# Antibody Fv substitutions against CheW

The target is chemotaxis protein CheW from Desulfatirhabdium butyrativorans: MDVLTFQVGGEWYGLDAGIVHRVVEEYAVYPVPMMPMFYKGLLFYRGDLYDVIDLGVLLGSKPATGSRLMLFRWRHHAMAFLADVIGSIRLLEDRSKDRIVLETGEIVRILPMERWIERILNNGHGSGEIQADLPAGIG

Starting Fv, numbered sequentially along each chain: VH: QVQLVQSGGGLVKPGGSLRLSCAASGFTDSNDTMSWIRQAPGKGLEWVSDIFTDSGETEYADFVKGRLTISRDNVKNSMYLHMNSLRVEDTAVYYCARFYFSKLVWGQGTLVTVSA VL: EIVMTQSPGTLSLSPGETATLSCRASQMLNFRSLAWYQQRRGQAPRLLIYGAFIRDTDTPDRFRGSGSGTDFILTISRLEPEDFAVYYCQYPGIYSLTFGQGTKLEIK

Co-folded model of the target and the binder:
């Protein structure tokens, strides 16, 4: 399995590179009111709509410092993850493993996609801060 | 332009079997999820099953209990709902549906009647 | 496991009035996937609103979606005769699609 690596709060994580169909650097995010702080808003990209998630805030760290988004679809979800660093693609030779050890000795943790989605949906339950209103006429 | 056309409904006795078909046309994306949704007479919409194109994985509502099976033929751009051990409470209009970008596109619906 | 609860079950109004339909989620939702559908008698459901507040191409501007992380509202201003139908909210869970039970908007 090819794994796209990324860093949040000093920790390395990995996603199945097969579901990440684009990494974008230039974009406009439309904020949505009354959402948790990890929810940055909506992105229209090439005719599709994505939920933009700040992984720094989601994982209990500070807001992500990176500018690149990892765009993906998984089942009924289309999302864009913002992290501190978007790394390289690495091979996971043994699919039963949940980690890769980098040459630096750092560990890349690989979570199943359902675990990310569960965290987003469950963390939305407890954080409740109001965001700015979304402008009319997005589409 | 995009279209889902359904067929295969009808009247069947309890315990019987039926296959519903849904033919897709005009879809240009490669990452689609296809669904069956039903509506009993006078009732609301109820999700039945999904098939995920990229993984081939399937999901079913709890009430299905192995009696209904979703499948897909990528050569024919068609999805099927294989219905077995049908009960009177399975009487409904069955809709196929498919995400196209961020929007769920619906077929026209097919009536299944389970009656003695 | 997400439950969508719509209220009221039935709403009786006259043409020209404003309808307010509520959809409450059992947990906080991200907005991209929250959708509203209209179903007229004898027809398949029709998408009205996606992303909680974005109108589909053919949706008249008198339909307006709004809400918070758990409480979502569809507002229909200046009701037309064709607006008297059943309305559903919809949201996917991790593995499924979840519909609210519907609100019937009927002519008074």
């Amino acid at each position: 399995m090819d794994v796209l690596t990324f860093q949040v709060g000093g920790e390395w994580y990995g996603l199945d590179a097969g579901i990440v169909h684009r990494v974008v650097e230039e974009y406009a995010v439309y904020p949505v009111p009354m959402m948790p702080m990890f929810y940055k808003g909506l992105l229209f990209y090439r005719g599709d709509l994505y939920d933009v998630i700040d992984l720094g805030v989601l994982l209990g760290s500070k807001p992500a410092t990176g500018s690149r988004l990892m765009l993906f679809r998984w089942r009924h979800h289309a999302m864009a993850f913002l992290a501190d660093v978007i790394g390289s693609i690495r091979l996971l030779e043994d699919r039963s493993k949940d980690r890769i050890v980098l040459e630096t000795g750092e560990i890349v943790r690989i979570l199943p996609m359902e675990r990310w989605i569960e965290r987003i949906l469950n963390n939305g339950h407890g954080s409740g801060e109001i965001q700015a209103d979304l402008p009319a006429g997005i589409g | 332009q995009v279209q889902l056309v359904q067929s295969g409904g009808g009247l069947v006795k309890p315990g019987g079997s039926l296959r519903l078909s849904c033919a897709a046309s005009g879809f240009t994306d490669s990452n689609d999820t296809m669904s069956w949704i039903r509506q009993a007479p006078g009732k609301g919409l109820e999700w039945v099953s999904d098939i995920f194109t990229d993984s081939g994985e399937t999901e079913y509502a709890d009430f299905v209990k192995g009696r209904l099976t979703i499948s897909r033929d990528n050569v024919k751009n068609s999805m099927y709902l294989h219905m077995n051990s049908l009960r009177v409470e399975d009487t409904a209009v069955y809709y196929c549906a498919r995400f196209y970008f961020s929007k769920l596109v619906w077929g026209q619906g097919t009536l299944v009647t389970v009656s003695a | 496991e997400i439950v969508m609860t719509q209220s009221p079950g039935t709403l009786s109004l006259s043409p020209g009035e404003t309808a307010t339909l509520s959809c409450r989620a059992s947990q906080m939702l991200n907005f991209r996937s929250l959708a509203w559908y209209q179903q007229r008698r004898g027809q398949a459901p029709r998408l009205l609103i996606y992303g909680a507040f974005i109108r589909d191409t053919d949706t008249p501007d008198r339909f307006r979606g709004s809400g918070s992380g758990t409480d979502f509202i569809l507002t229909i201003s200046r009701l037309e005769p064709e607006d008297f139908a059943v309305y559903y909210c919809q949201y996917p869970g991790i593995y499924s699609l979840t519909f609210g039970q519907g609100t019937k908007l009927e002519i008074k």

All structures and binding outcomes here were predicted by computation, not measured.

## VL P92S and Y95K

In CDR-L3, VL Pro92 rested on CheW His76, and VL Tyr95 on Arg75 and Glu114. The mutant came out ahead of the starting design in the prediction and became the parent. VL Ser92 still touched His76, while VL Lys95 formed a salt bridge with Glu114. That charge pairing probably helped, but the pose also shifted, so neither substitution could be credited alone.

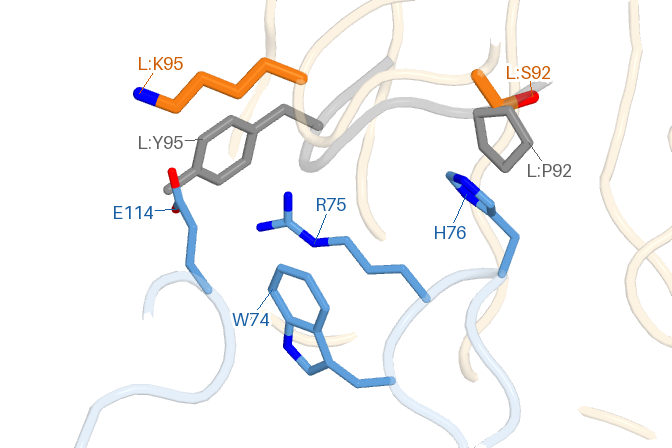
VL Y95K and P92S near CheW Arg75, His76 and Glu114, with old side chains gray, new ones orange and target residues blue. Throughout, dashed lines are the polar contacts of just the one model drawn; the discussion ignores those that don't recur across predictions.

## VH E57Y and VL M28Y

VH Glu57 made a salt bridge with CheW Arg75, and VL Met28 touched His125, also hydrogen-bonding to it through the backbone. Predicted affinity decreased, so the parent was kept. VH Tyr57 only grazed Arg75, and VL Tyr28 met His125 without the hydrogen bond. Losing the charge pair was a likely cost.

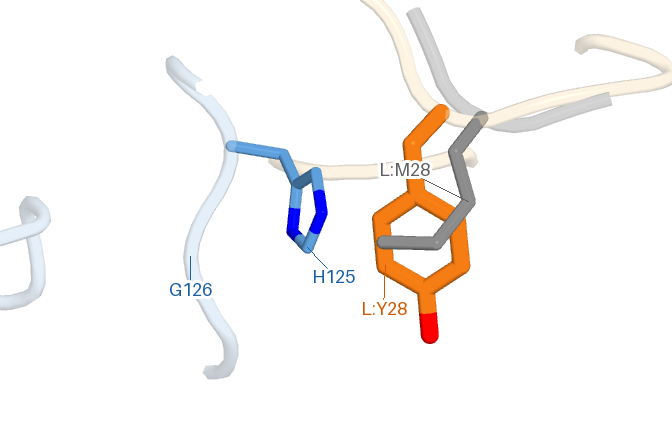
VL M28Y beside CheW His125 and Gly126.

## VH F52T and VL N30G

VH Phe52 lay against CheW Arg75, while VL Asn30 touched Leu121 and hydrogen-bonded to the Gly124 backbone. Computed binding was essentially unchanged, and the parent stayed. VH Thr52 still reached Arg75, but VL Gly30 made little contact. New interactions, including a salt bridge from VH Asp29 to CheW Arg73, may have offset the loss.

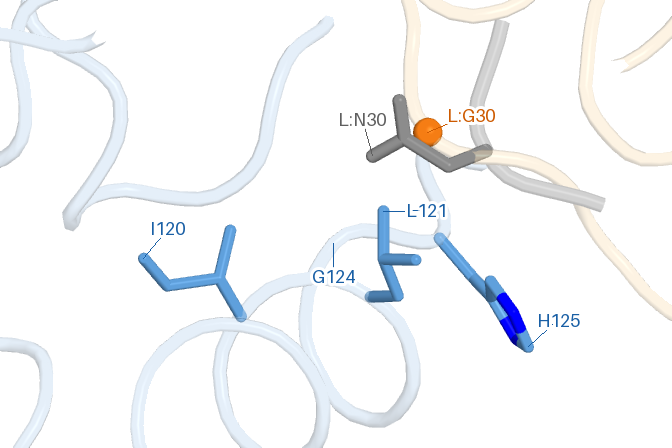
VL N30G near CheW Leu121 and Gly124.

## VL R32W

VL Arg32 in CDR-L1 touched CheW Leu42, hydrogen-bonded to the Leu49 backbone and formed a salt bridge with Asp51. The mutant scored far below the parent in the prediction and was dropped. No reliable binding mode emerged. A bulky, neutral indole presumably could not replace a flexible cation serving both an acid and a backbone carbonyl.

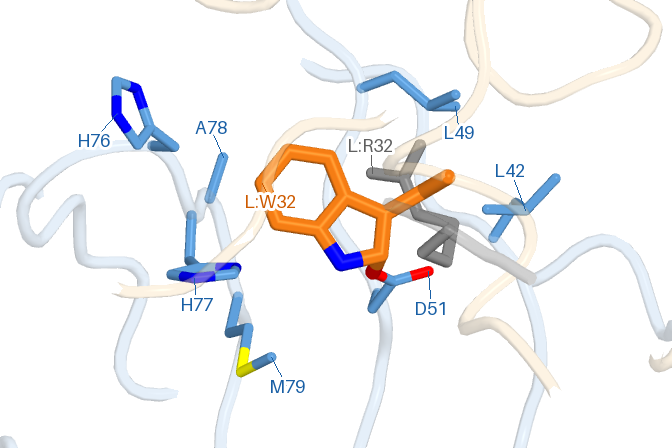
VL R32W among CheW Leu42, Leu49 and Asp51.

## VH S102D and VL F53G

VH Ser102 in CDR-H3 hydrogen-bonded to CheW Asp48, and VL Phe53 in CDR-L2 covered Ile130 and Ala132. This mutant was predicted to bind worse and was set aside. VH Asp102 paired with Arg73 instead, while VL Gly53 merely brushed Gly128. The new salt bridge apparently could not make up for the lost hydrogen bond and nonpolar packing.

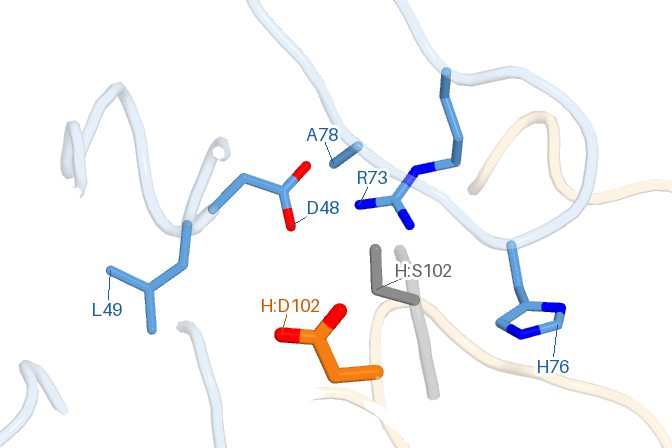
VH S102D near CheW Asp48 and Arg73.

## VL T57S

VL Thr57 touched CheW Gly137, near the target's C-terminus. The mutant scored level with the parent in the prediction and was not adopted. VL Ser57 had no lasting contact, suggesting that this peripheral interaction contributed little.

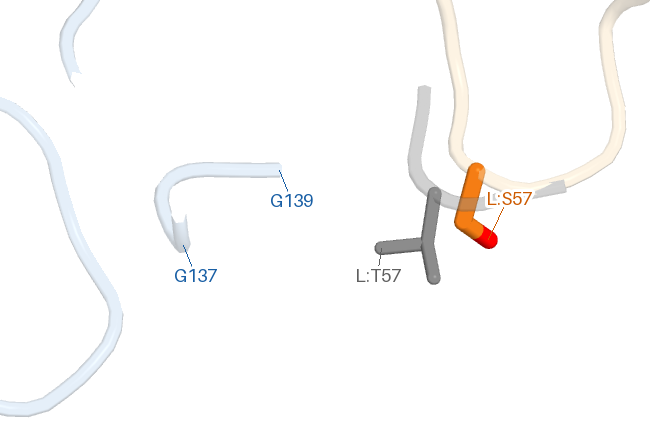
VL T57S near CheW Gly137 and Gly139.

## VH E57R and S102P

These substitutions replaced VH Glu57, the salt-bridge partner of CheW Arg75, and VH Ser102, the hydrogen-bond partner of Asp48. Computed binding went down sharply, leaving the parent in place. The complex could not be modelled with confidence. Arginine would face a like charge, and proline lacks a hydroxyl and constrains the loop, so either could have been responsible.

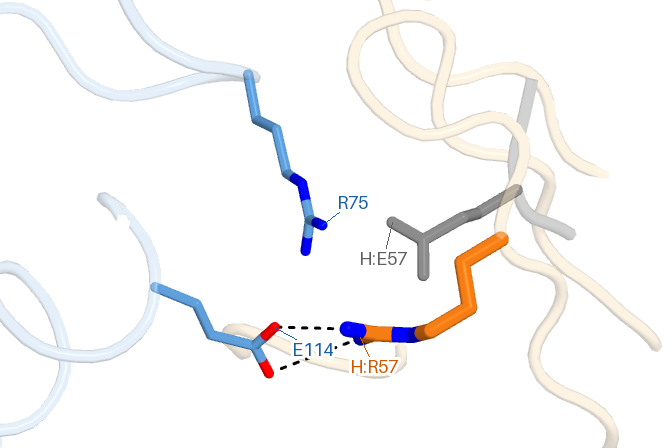
VH E57R near CheW Arg75 and Glu114.

## VH S55Q and VL F53S

VH Ser55 skimmed CheW Arg75, and VL Phe53 lay over Ile130 and Ala132. In the prediction the mutant came out behind, and it was discarded. VH Gln55 found no steady partner. VL Ser53 hydrogen-bonded to the Ile130 backbone, but framework contacts with CheW Gly128 and Glu129 disappeared. As with glycine, a small residue seemed a poor replacement for the ring.

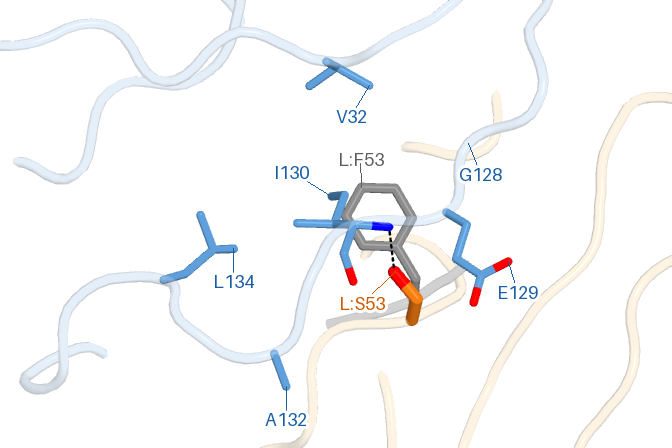
VL F53S near CheW Ile130 and Ala132.

## VH F99W and VL N30F

VH Phe99 sat against CheW His76, while VL Asn30 contacted Leu121 and the Gly124 backbone. Predicted affinity increased, and both substitutions were carried forward. VH Trp99 stayed on His76, and VL Phe30 spread across Met35, Tyr39, Ile120, Leu121 and Gly124. This largely hydrophobic patch plausibly suited a ring better than an amide, although the two substitutions were not tested separately.

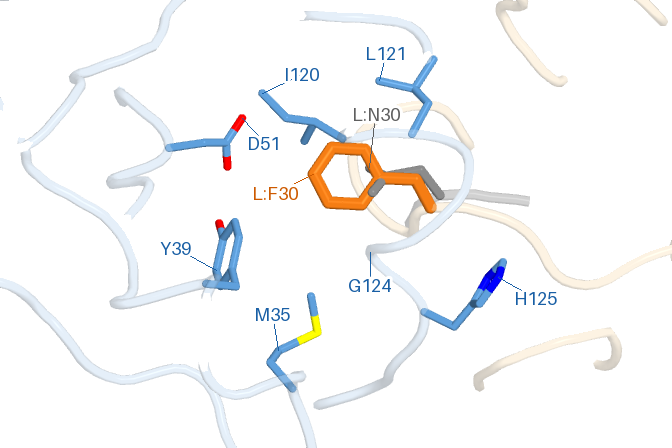
VL N30F among CheW Met35, Tyr39, Ile120 and Leu121.

## VH T33D

VH Thr33 in CDR-H1 made only glancing contact with CheW Arg75. The mutant was predicted to bind worse than the new parent, which was retained. VH Asp33 leaned on Arg75 and hydrogen-bonded to the His76 backbone, so the contacts did not explain the decline. Partly burying a carboxylate without a salt bridge may have been costly.

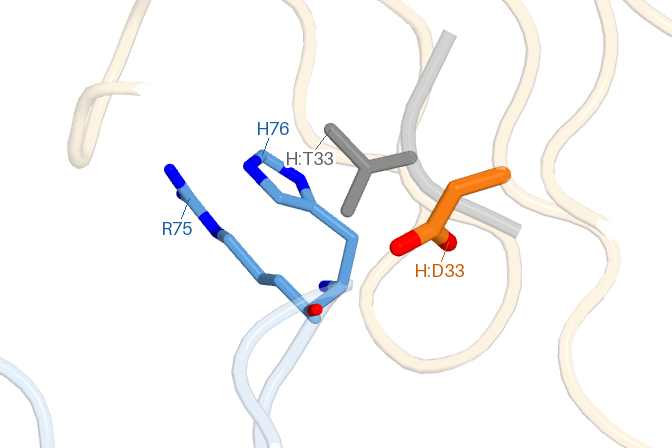
VH T33D beside CheW Arg75 and His76.

## VL F53Y and R55Y

VL Phe53 now touched CheW Ile130 and Gln131, and VL Arg55 grazed Gly139. Predicted affinity held about steady, and neither substitution was kept. VL Tyr53 remained on Ile130, while VL Tyr55 hardly reached Ala136. Keeping an aromatic ring probably preserved the packing that glycine and serine had lost.

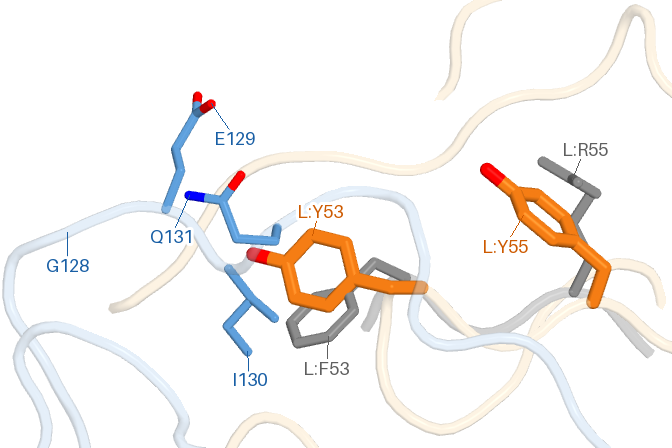
VL F53Y and R55Y, with CheW Ile130 and Gln131.

## VH W99S and K103L

VH Trp99 rested on CheW His76, whereas VH Lys103 had no consistent partner. Computed binding barely moved, so the parent remained. Neither new residue made steady contact, but VH Thr33 engaged Arg75 and His76, and VH Asp29 paired with Arg73. The large ring thus appeared dispensable, perhaps because CDR-H1 compensated.

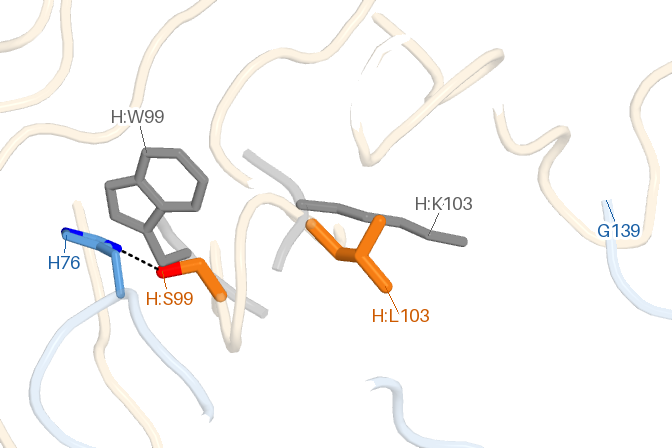
VH W99S and K103L, with CheW His76 and Gly139.

## VL F31I and D56A

VL Phe31 lay against CheW Val32, Met35 and Tyr39, and VL Asp56 had no stable contact. The prediction put the mutant on a par with the parent, which stayed. VL Ile31 met Val32 and Leu42, while VL Ala56 remained unengaged. This nonpolar surface seemed to accept a branched aliphatic side chain as readily as an aromatic one.

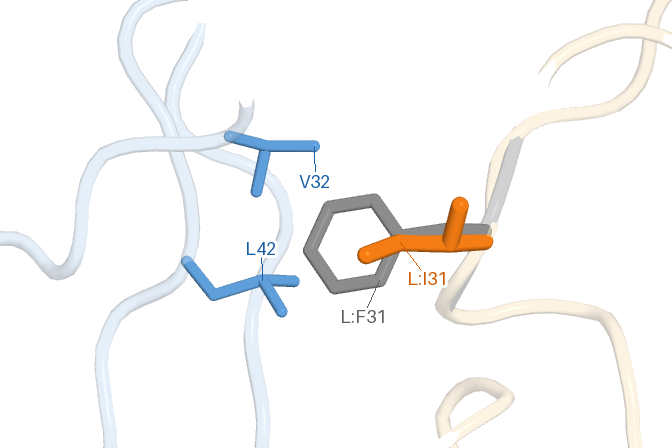
VL F31I near CheW Val32 and Leu42, with the old binder laid onto the new pose.

## VH F101I and VL Y91P

VH Phe101 packed against CheW Asp48 and Arg73, and VL Tyr91 just reached Leu121. The mutant came out far behind in the prediction and was not kept. It gave no dependable pose. Losing the flat ring against Arg73 may have mattered, or proline may have distorted CDR-L3.

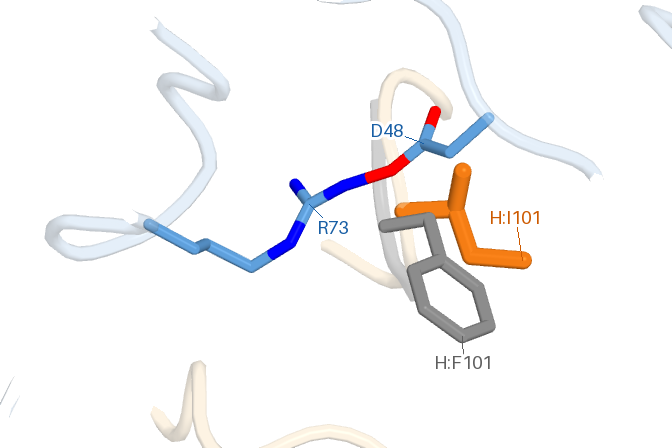
VH F101I near CheW Asp48 and Arg73, with the mutant laid onto the parent's pose.

## VL S33K

VL Ser33 in CDR-L1 scarcely touched CheW Leu121. Computed binding went up, and the substitution was kept. VL Lys33 lay along His76 and His77, hydrogen-bonding to both side chains and to the His76 backbone. Its length and terminal amine likely let it reach polar partners that serine could not.

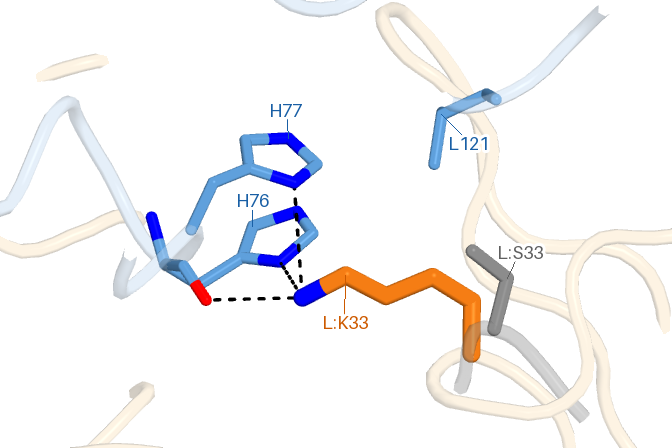
VL S33K near CheW His76, His77 and Leu121.

## Final design

The best design combined VH F99W with VL N30F, S33K, P92S and Y95K. It was predicted to bind far better than the starting Fv, with a confidently modelled interface.

Final sequence: VH: QVQLVQSGGGLVKPGGSLRLSCAASGFTDSNDTMSWIRQAPGKGLEWVSDIFTDSGETEYADFVKGRLTISRDNVKNSMYLHMNSLRVEDTAVYYCARWYFSKLVWGQGTLVTVSA VL: EIVMTQSPGTLSLSPGETATLSCRASQMLFFRKLAWYQQRRGQAPRLLIYGAFIRDTDTPDRFRGSGSGTDFILTISRLEPEDFAVYYCQYSGIKSLTFGQGTKLEIK

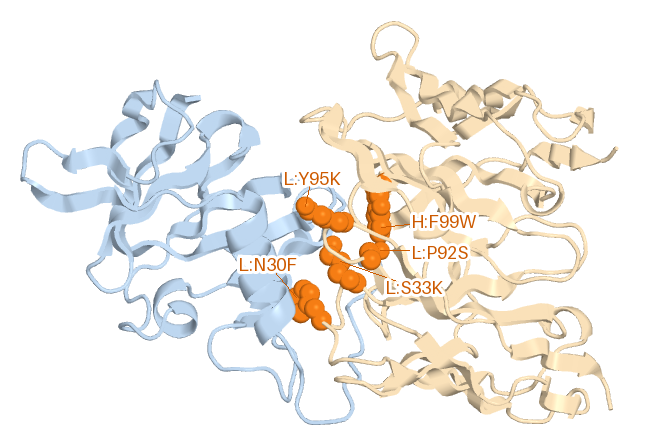
The final complex, with CheW pale blue, the Fv pale orange and side chains that differ from the start as orange spheres.

## What CheW wants from a binder

The predictions favored a CDR-L1 that mixed hydrophobic and basic side chains. VL Arg32 paired with CheW Asp51, and VL Lys33 reached His76 and His77; these had the clearest support, from single substitutions. An aromatic at VL 30 suited the Tyr39 and Leu121 patch, and either phenylalanine or isoleucine served at VL 31.

Elsewhere, evidence from paired substitutions favored lysine at VL 95 opposite CheW Glu114, an acid at VH 57 opposite Arg75, and an aromatic at VL 53 over Ile130. It also favored keeping VH Phe101 and Ser102 against Arg73 and Asp48. VH 99 and VL 55 to 57 appeared tolerant.

The predictions argued against tryptophan at VL 32, aspartate at VH 33, small residues at VL 53 and removing the negative charge at VH 57. Both mutants that introduced a CDR3 proline also fared very poorly, though each carried a second substitution.